# Nanobody substitutions against a DUF4154 domain-containing protein

An exposed phenylalanine on a helix marked the modelled binding site of the target, a DUF4154 domain-containing protein from Pseudomonadales. Around it lay other hydrophobic side chains and a rim of polar and charged ones. The binder was a 120-residue nanobody (VHH). All structures and binding outcomes here came from prediction, and none was measured.

Target sequence: MLRALVYTLGVLLSSLGYAEDEAQLKAAFVYNFTKYVTWPLATEQANGQLRVCVSGKGAYTDELSQLAGREVRTFRIEVVNLSMGDALDGCQVVYVTGEDVRKILPKTQDKAILTISDDPDFVERGGIIGLITEGRRIRFDINLGRAKASQLQISSRLLQLARRVE

Starting nanobody: DVQLVESGGGLVQAGGSLGLSCAASGTIFFPLRYGWYRQAPGKQREMVATSTSSGRTYYADSAKGRFTISRDNAKNTVYLQMNSLKPEDTAVYYCNYRIFYLPSWDKNYWGQGTQVTVSS

The predicted pose of the binder on its target:
């Protein structure tokens, strides 16, 4: 009986560790995406900030907040949390997942915003970069057509790492 | 291919300080995590300090409050500032980068190591 209790506790702790590692890896992927995506020239020169707008709550919001103050080319990253009524003006990146995708993604369509999510079929729904978890690995799909329509340039080096490019 | 070169090791008296550097030869493409590990004679390599690319840091209990990891992106260099050194910190210190790499989903790069010896 005592040994069974100890084993059960160990399994629970391991499960929590996996969830935190996944969020950490996804945040590292988001940071790297910003290094290999170029916004229109006016944006690249305008304000010196790359605003990462994050919708919802979860381990991913805590991990994405760590990006604040990091540099990408001439940008300094700023991380803000979105409320459902917020305008997306000023966002260069929108990270959205779950129920918020249906509400936020349409608002991005006419803007030079890099949209990222781990929601299933995100790219098929008109998102630009979809994160896919396969066990302990992270893969990603890219909708290049949507990126071009949003006036974003994606490095060929990043495209070569994608699972799928549409 | 990327080479990592550690420097800054040496002999120091207990209570002293050392700064280690890890310079990368070439571009680190898509880094996920980087940091410092150490291996004392007869022991397994252990984590000392690491950072995710997004900025979250971790320290071994033996290093907390005494060691600080940092990075200079312009120089492609990772640092470990070690203060209040103790004889048990004596080890070979290794730099590590973990990058996203196909066909496997990641790849680890290791430096050759730099010796740190703390005399009592």
């Amino acid at each position: 009986m005592l040994r069974a209790l100890v084993y059960t506790l160990g399994v629970l702790l391991s499960s929590l560790g996996y969830a935190e590692d996944e969020a950490q890896l996804k945040a590292a992927f988001v940071y790297n995406f910003t290094k290999y995506v170029t916004w229109p020239l006016a944006t690249e020169q305008a304000n010196g900030q790359l605003r990462v707008c994050v919708s919802g709550k979860g381990a991913y919001t805590d991990e994405l907040s760590q990006l604040a103050g990091r540099e990408v080319r001439t940008f300094r990253i700023e991380v803000v949390n979105l409320s459902m009524g917020d305008a997306l003006d000023g966002c260069q990146v929108v990270y959205v997942t779950g129920e918020d995708v249906r509400k936020i993604l349409p608002k991005t369509q006419d803007k030079a915003i890099l949209t990222i999510s781990d929601d299933p079929d995100f790219v098929e729904r008109g998102g630009i970069i979809g994160l896919i978890t396969e066990g302990r690995r992270i893969r990603f799909d890219i909708n290049l057509g949507r990126a071009k329509a949003s006036q974003l340039q994606i490095s060929s080096r990043l495209l070569q790492l994608a699972r799928r490019v549409e | 291919d990327v080479q990592l070169v550690e420097s800054g090791g040496g002999l120091v008296q207990a209570g002293g300080s050392l700064g280690l550097s890890c310079a990368a030869s070439g571009t680190i493409f898509f880094p996920l995590r980087y940091g410092w590990y150490r291996q004392a004679p007869g022991k397994q390599r252990e984590m000392v300090a690491t950072s995710t690319s997004s900025g979250r840091t971790y320290y071994a209990d033996s290093a907390k409050g005494r060691f600080t990891i940092s990075r200079d992106n312009a120089k492609n260099t990772v640092y470990l500032q070690m203060n209040s050194l103790k004889p048990e910190d004596t080890a070979v210190y290794y730099c590590n980068y973990r990058i996203f790499y196909l066909p496997s989903w990641d790849k680890n790069y290791w430096g050759q190591g730099t010796q740190v010896t703390v005399s009592s």

Numbering runs sequentially along each chain rather than by an antibody scheme. Every substitution was in the binder, and each variant was built from and compared with the reference, the best design up to that point.

## 1. Phe30Thr

Phe30Thr lowered predicted affinity sharply. In CDR1, the original ring had nestled among target Phe29, Asn32, Phe33, Leu158 and Leu161. The variant had no reliable pose, and threonine was probably too small and polar to fill this largely hydrophobic pocket.

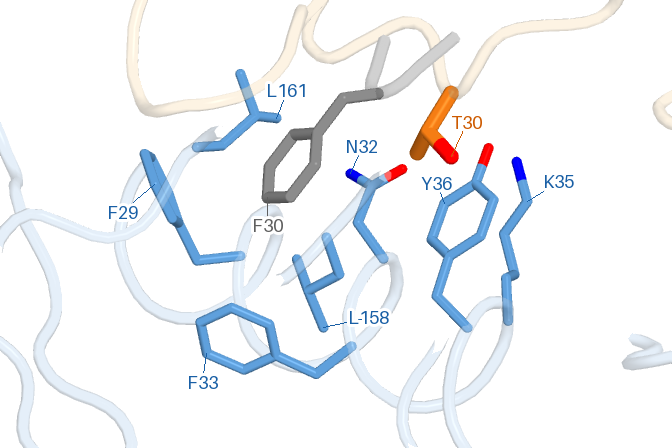
Phe30Thr overlaid on the earlier pose, with the old side chain gray, the new one orange and target residues, including Phe29, Phe33 and Leu161, blue. These views use one predicted model apiece and draw its polar contacts as dashes; the text goes by what most predictions agree on, which may be fewer bonds.

## 2. Phe30Tyr

With Phe30Tyr, predicted affinity fell steeply. Tyrosine kept the aromatic ring, yet no convincing complex emerged. The pocket beside target Phe29 and Phe33 may have lacked room or a hydrogen-bond partner for the added hydroxyl.

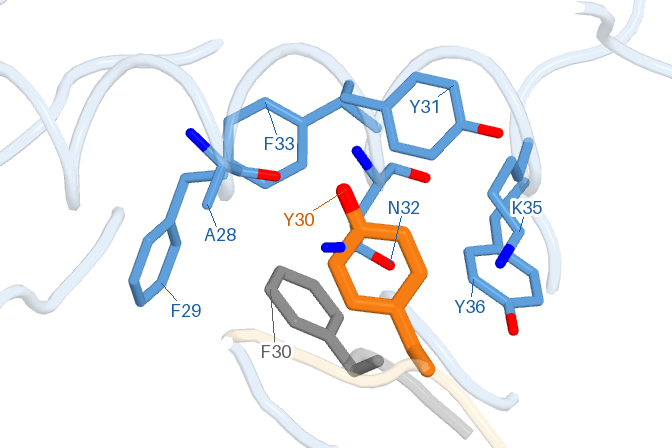
Phe30Tyr overlaid on the earlier pose, near target Phe29, Asn32, Phe33 and Tyr36.

## 3. Leu32Arg

Leu32Arg brought a large fall in predicted affinity. The CDR1 leucine had rested against target Phe29, whereas the arginine variant could not be placed with confidence. Burying a charge against that nonpolar surface was a likely cost.

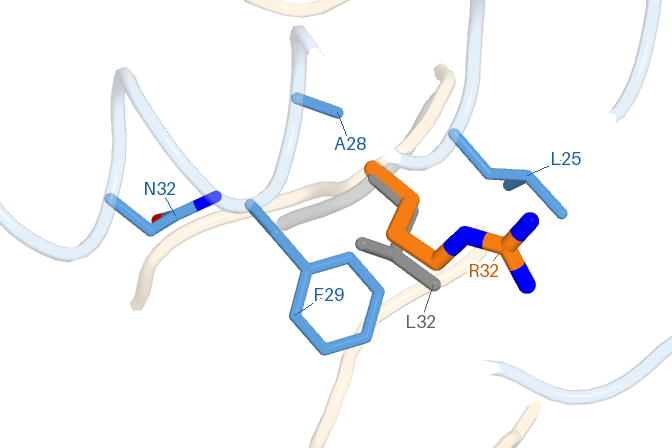
Leu32Arg overlaid on the earlier pose, beside target Leu25, Ala28 and Phe29.

## 4. Ser54Ala

Ser54Ala raised predicted affinity, and this variant became the reference. The CDR2 serine had touched target Ala27 and Leu67 and made a backbone hydrogen bond to target Arg70. Alanine kept the packing and instead bonded backbone to backbone with Leu67. A methyl group plausibly suited these nonpolar neighbours better than a hydroxyl did.

Elsewhere, binder Arg98 gained a salt bridge with target Asp21, while binder Arg56 stopped packing against target Glu63.

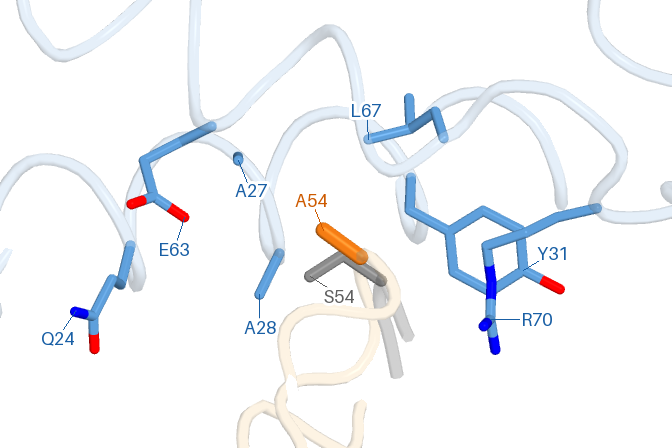
Ser54Ala with target Ala27, Leu67 and Arg70.

## 5. Tyr101Leu

Predicted affinity dropped heavily with Tyr101Leu. The CDR3 tyrosine had only grazed target Leu161, so its contacts did not explain why the variant lacked a dependable pose. The ring may have supported the shape of the loop.

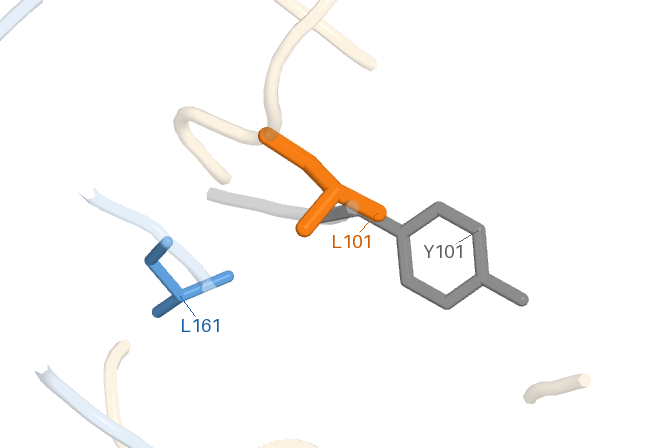
Tyr101Leu overlaid on the earlier pose, next to target Leu161.

## 6. Phe29Asp/Tyr58Asn

Phe29Asp/Tyr58Asn sent predicted affinity far below the reference. Binder Phe29, in CDR1, had lain against target Tyr36, Arg157, Leu158 and Leu161, with a backbone hydrogen bond to Tyr36. In CDR2, Tyr58 had packed and hydrogen bonded with target Gln24.

The variant adopted a different pose, in which Asp29 formed a salt bridge with target Lys35 and a backbone hydrogen bond to target Arg70, and Asn58 made no lasting contact. Neither substitution could be blamed separately.

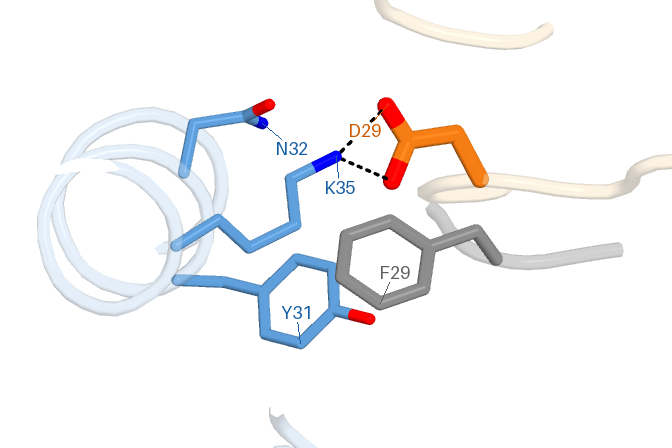
Phe29Asp with the old binder overlaid on the new pose, near target Tyr31, Asn32 and Lys35.

## 7. Ser53Gly

After Ser53Gly, predicted affinity fell a long way. The CDR2 serine had sat against target Ala28 and made a backbone hydrogen bond to target Arg70. With glycine, no pose was trustworthy, perhaps because the loop lost some packing and became more flexible.

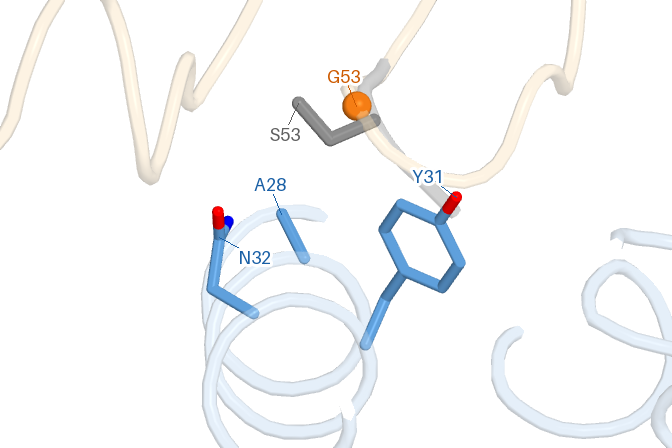
Ser53Gly overlaid on the earlier pose, by target Ala28, Tyr31 and Asn32.

## 8. Phe29Leu/Tyr58Ile/Trp105Gln

Predicted affinity rose with Phe29Leu/Tyr58Ile/Trp105Gln, and all three substitutions entered the reference. Leu29 kept the backbone hydrogen bond to target Tyr36 but packed only against target Arg157. Ile58 merely brushed target Gln24, which also lost a hydrogen bond from binder Arg33. In CDR3, Gln105 hardly reached target Arg137, where tryptophan had packed.

These sparser contacts did not account for the gain, though they suggested that the three aromatic rings were dispensable.

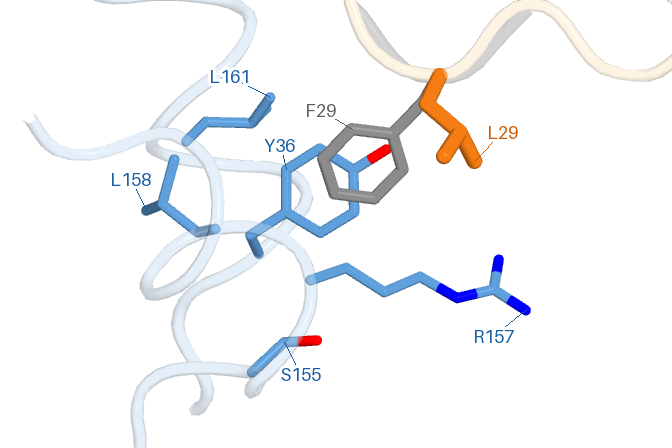
Phe29Leu among target Tyr36, Arg157, Leu158 and Leu161.

## 9. Leu29Lys/Thr52Asp/Arg56His

Leu29Lys/Thr52Asp/Arg56His cut predicted affinity severely, leaving no credible pose. Lysine put a positive charge where leucine had met target Arg157. In CDR2, aspartate replaced a threonine that lightly touched target Gln24 and Ala28. Histidine, shorter and mostly neutral, replaced an arginine that lay along target Gln24 and Gln66 and formed a salt bridge with target Glu63. Any of these could have contributed.

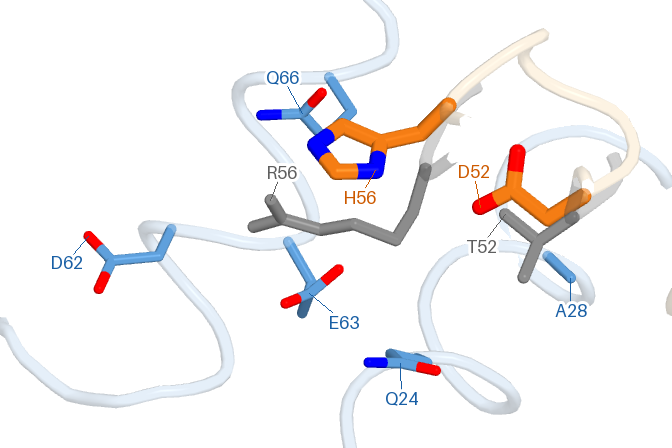
Arg56His and Thr52Asp overlaid on the earlier pose, near target Gln24, Ala28, Glu63 and Gln66.

## 10. Leu29Asp/Pro31Val

Leu29Asp/Pro31Val left predicted affinity about level, and the reference stayed. Asp29 hydrogen bonded to target Tyr36 and formed a salt bridge with target Arg157, which perhaps offset the lost leucine packing. In CDR1, Val31 preserved proline's backbone hydrogen bond to target Asn32. Binder Phe30 gained contact with target Tyr36, and binder Ser53 moved its packing from target Ala28 to Tyr31.

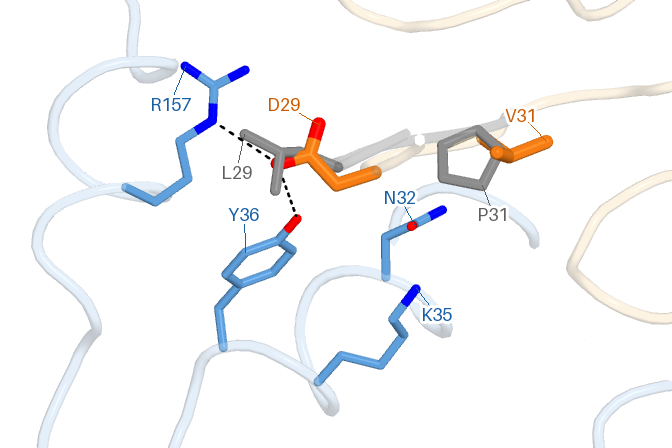
Leu29Asp and Pro31Val with target Asn32, Tyr36 and Arg157.

## 11. Ser53Arg/Gly55Phe/Arg98Lys

For Ser53Arg/Gly55Phe/Arg98Lys, the fall in predicted affinity was large. Ser53 had fitted against target Ala28, and Gly55 had skimmed target Gln66 and Arg70, so bulky replacements may have crowded CDR2. In CDR3, lysine kept the charge of Arg98, which had paired with target Asp21 and packed on target Leu25. No firm pose emerged, and the individual effects stayed unresolved.

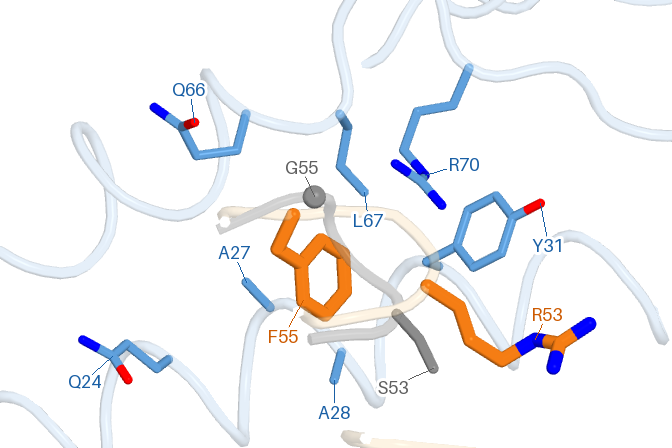
Ser53Arg and Gly55Phe overlaid on the earlier pose, near target Ala28, Gln66 and Arg70.

## 12. Ala54Ser

The reversion Ala54Ser reduced predicted affinity greatly. Alanine's packing on target Ala27 and Leu67 and its backbone bond to Leu67 disappeared, and in a shifted pose serine only grazed target Glu20. Binder Leu29 lost its backbone bond to target Tyr36, while binder Leu32 and Ser53 left target Ala28. Together with variant 4, this supported a preference for a small nonpolar side chain here.

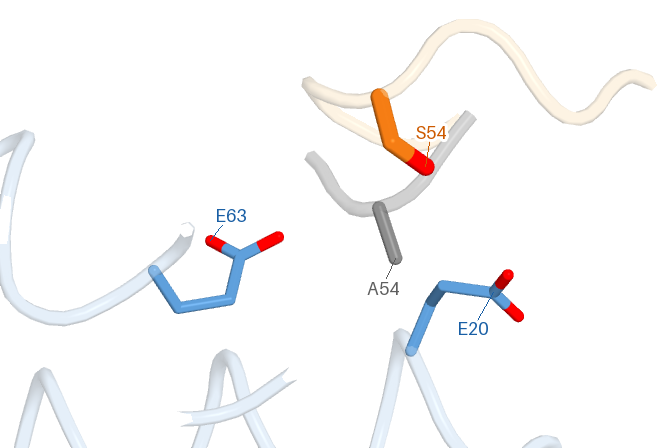
Ala54Ser with the old binder overlaid on the new pose, near target Glu20 and Glu63.

## 13. Ile58Asn

Predicted affinity barely moved with Ile58Asn, which was not kept. Asparagine made a hydrogen bond to target Gln24, which isoleucine had scarcely touched. At the edge of the interface, such a bond may simply have replaced one to water.

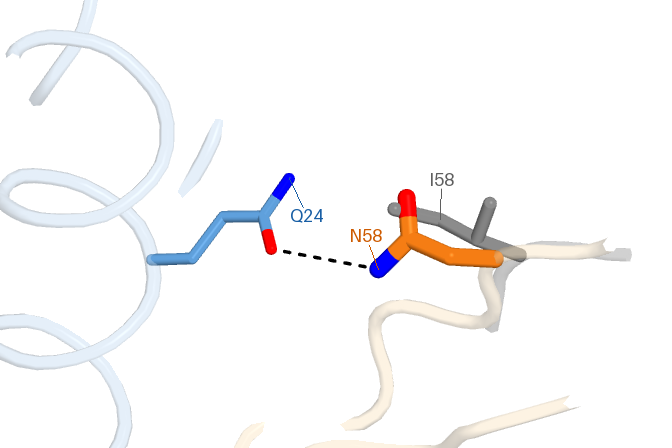
Ile58Asn beside target Gln24.

## 14. Leu29Asp/Ile58Asn

Leu29Asp/Ile58Asn held predicted affinity near that of the reference, which was retained. Asp29 again bonded with target Tyr36 and Arg157, while Asn58 found no stable partner. Binder Phe30 gained contact with Tyr36, but binder Leu32 and Ser53 lost target Ala28, and binder Arg98 lost target Leu25.

Variant 6 had carried the same aspartate and asparagine and differed only in having Trp105 instead of Gln105. Tolerance of the pair therefore seemed to depend on that CDR3 position.

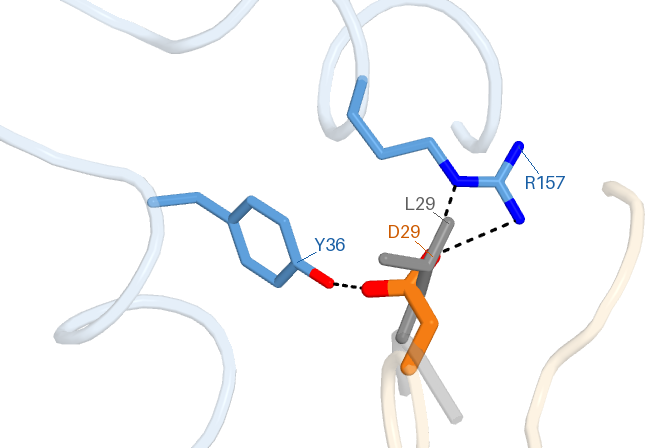
Leu29Asp with target Tyr36 and Arg157.

## 15. Ser53Gly

Tried on the newer reference, Ser53Gly lowered predicted affinity. A pose survived this time, but serine's packing on target Ala28 and backbone bond to target Arg70 gave way to faint contact with those residues and target Tyr31. Binder Leu32 slid from Ala28 to target Leu25, and binder Thr52 replaced Arg56 in packing on target Gln24. As in variant 7, serine appeared to help seat CDR2.

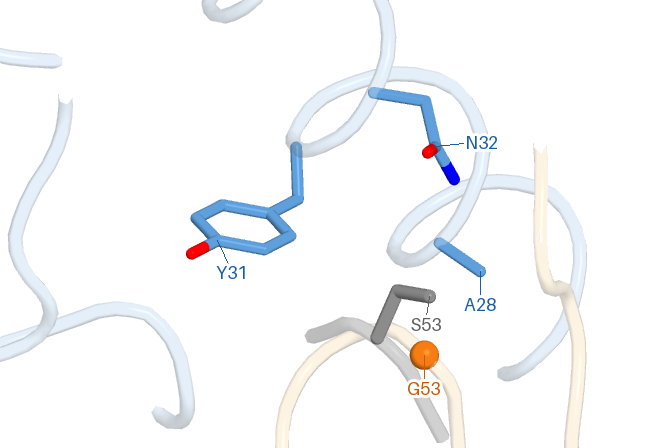
Ser53Gly near target Ala28, Tyr31 and Asn32.

## 16. Arg98Tyr/Phe100Leu

Arg98Tyr/Phe100Leu produced a rise in predicted affinity, and both CDR3 substitutions were carried forward. Tyr98 gave up the salt bridge with target Asp21 but still packed on target Leu25, a suitable partner for a ring. Leu100 covered target Phe29, Phe140 and Leu161, as phenylalanine had.

Binder Pro103 newly packed against target Leu161, and binder Asp106 against target Arg137. The loop may have settled more closely, although neither substitution could be credited alone.

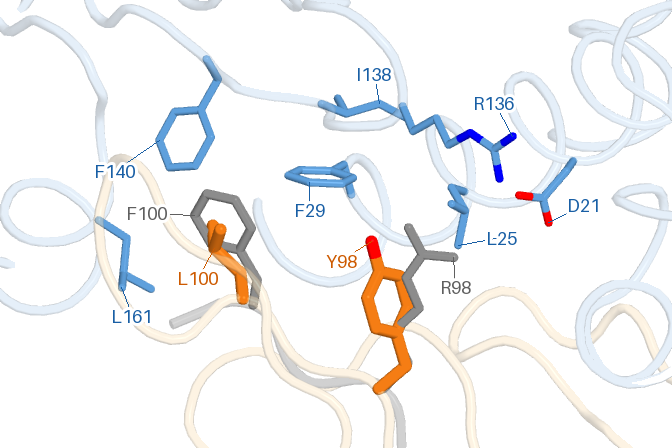
Phe100Leu and Arg98Tyr with target Asp21, Leu25, Phe29, Phe140 and Leu161.

## 17. Leu32Gln/Arg56Lys

Predicted affinity plunged with Leu32Gln/Arg56Lys, and no reliable complex was found. Glutamine put a polar group where leucine had covered target Ala28 and Phe29, echoing variant 3. Lysine kept its charge but may not have matched arginine's reach to target Glu63 or its packing along Gln24 and Gln66. The loss could have come from either.

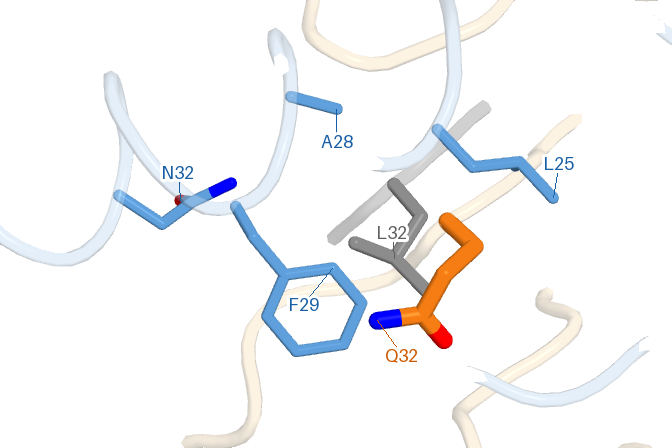
Leu32Gln overlaid on the earlier pose, beside target Leu25, Ala28 and Phe29.

## 18. Pro31Ser

With Pro31Ser, predicted affinity fell. The backbone hydrogen bond to target Asn32 persisted, and binder Ser53 gained packing on target Tyr31, so contacts did not explain the decline. Since valine had been tolerated in variant 10, CDR1 may have preferred a nonpolar residue that restricts the backbone.

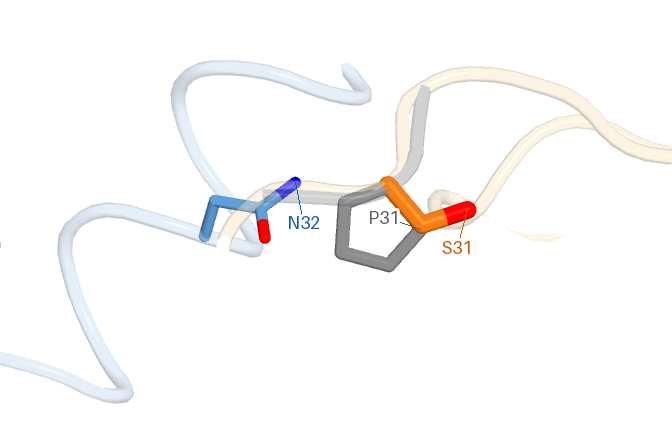
Pro31Ser next to target Asn32.

## The best design

Variant 16 was the best overall, with a confidently modelled interface and predicted affinity far above the start. It carried Phe29Leu/Ser54Ala/Tyr58Ile/Arg98Tyr/Phe100Leu/Trp105Gln. In its model, binder Arg33 formed a salt bridge with target Asp21, and target Arg137 received a salt bridge from binder Asp106 and a backbone hydrogen bond from binder Ser104.

Final nanobody: DVQLVESGGGLVQAGGSLGLSCAASGTILFPLRYGWYRQAPGKQREMVATSTSAGRTIYADSAKGRFTISRDNAKNTVYLQMNSLKPEDTAVYYCNYYILYLPSQDKNYWGQGTQVTVSS

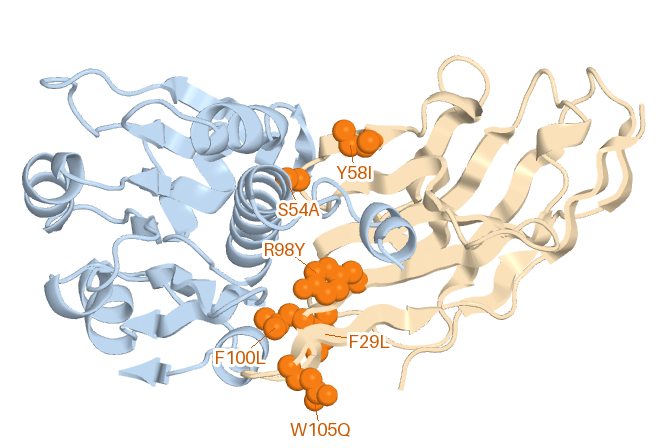
The whole final complex, with the target pale blue, the binder pale orange and side chains that differ from the start as orange spheres.

## What this target wants from a binder

Above all, the predictions favored nonpolar cover for the patch formed by target Phe29, Phe33, Phe140, Leu158 and Leu161. Binder position 30 called for phenylalanine, with neither threonine nor tyrosine accepted. Leucines at binder positions 32 and 100 completed the cover, and Tyr98 extended it to target Leu25.

In CDR2, the predictions favored small residues without going as far as glycine: serine at 53 against target Ala28, and alanine at 54 against target Ala27. Arg56, paired with target Glu63, seemed worth keeping, though it was never changed alone. Tyr101 and Pro31 mattered more than their contacts suggested.

The rim was more permissive. With Gln105 present, binder position 29 accepted leucine or aspartate beside target Arg157, and position 58 accepted isoleucine or asparagine, but the added polar bonds brought no predicted gain. The changes to avoid were polar or charged groups at the hydrophobic centre, serine at binder positions 31 or 54, leucine at 101 and, less certainly, bulky side chains at 53 and 55.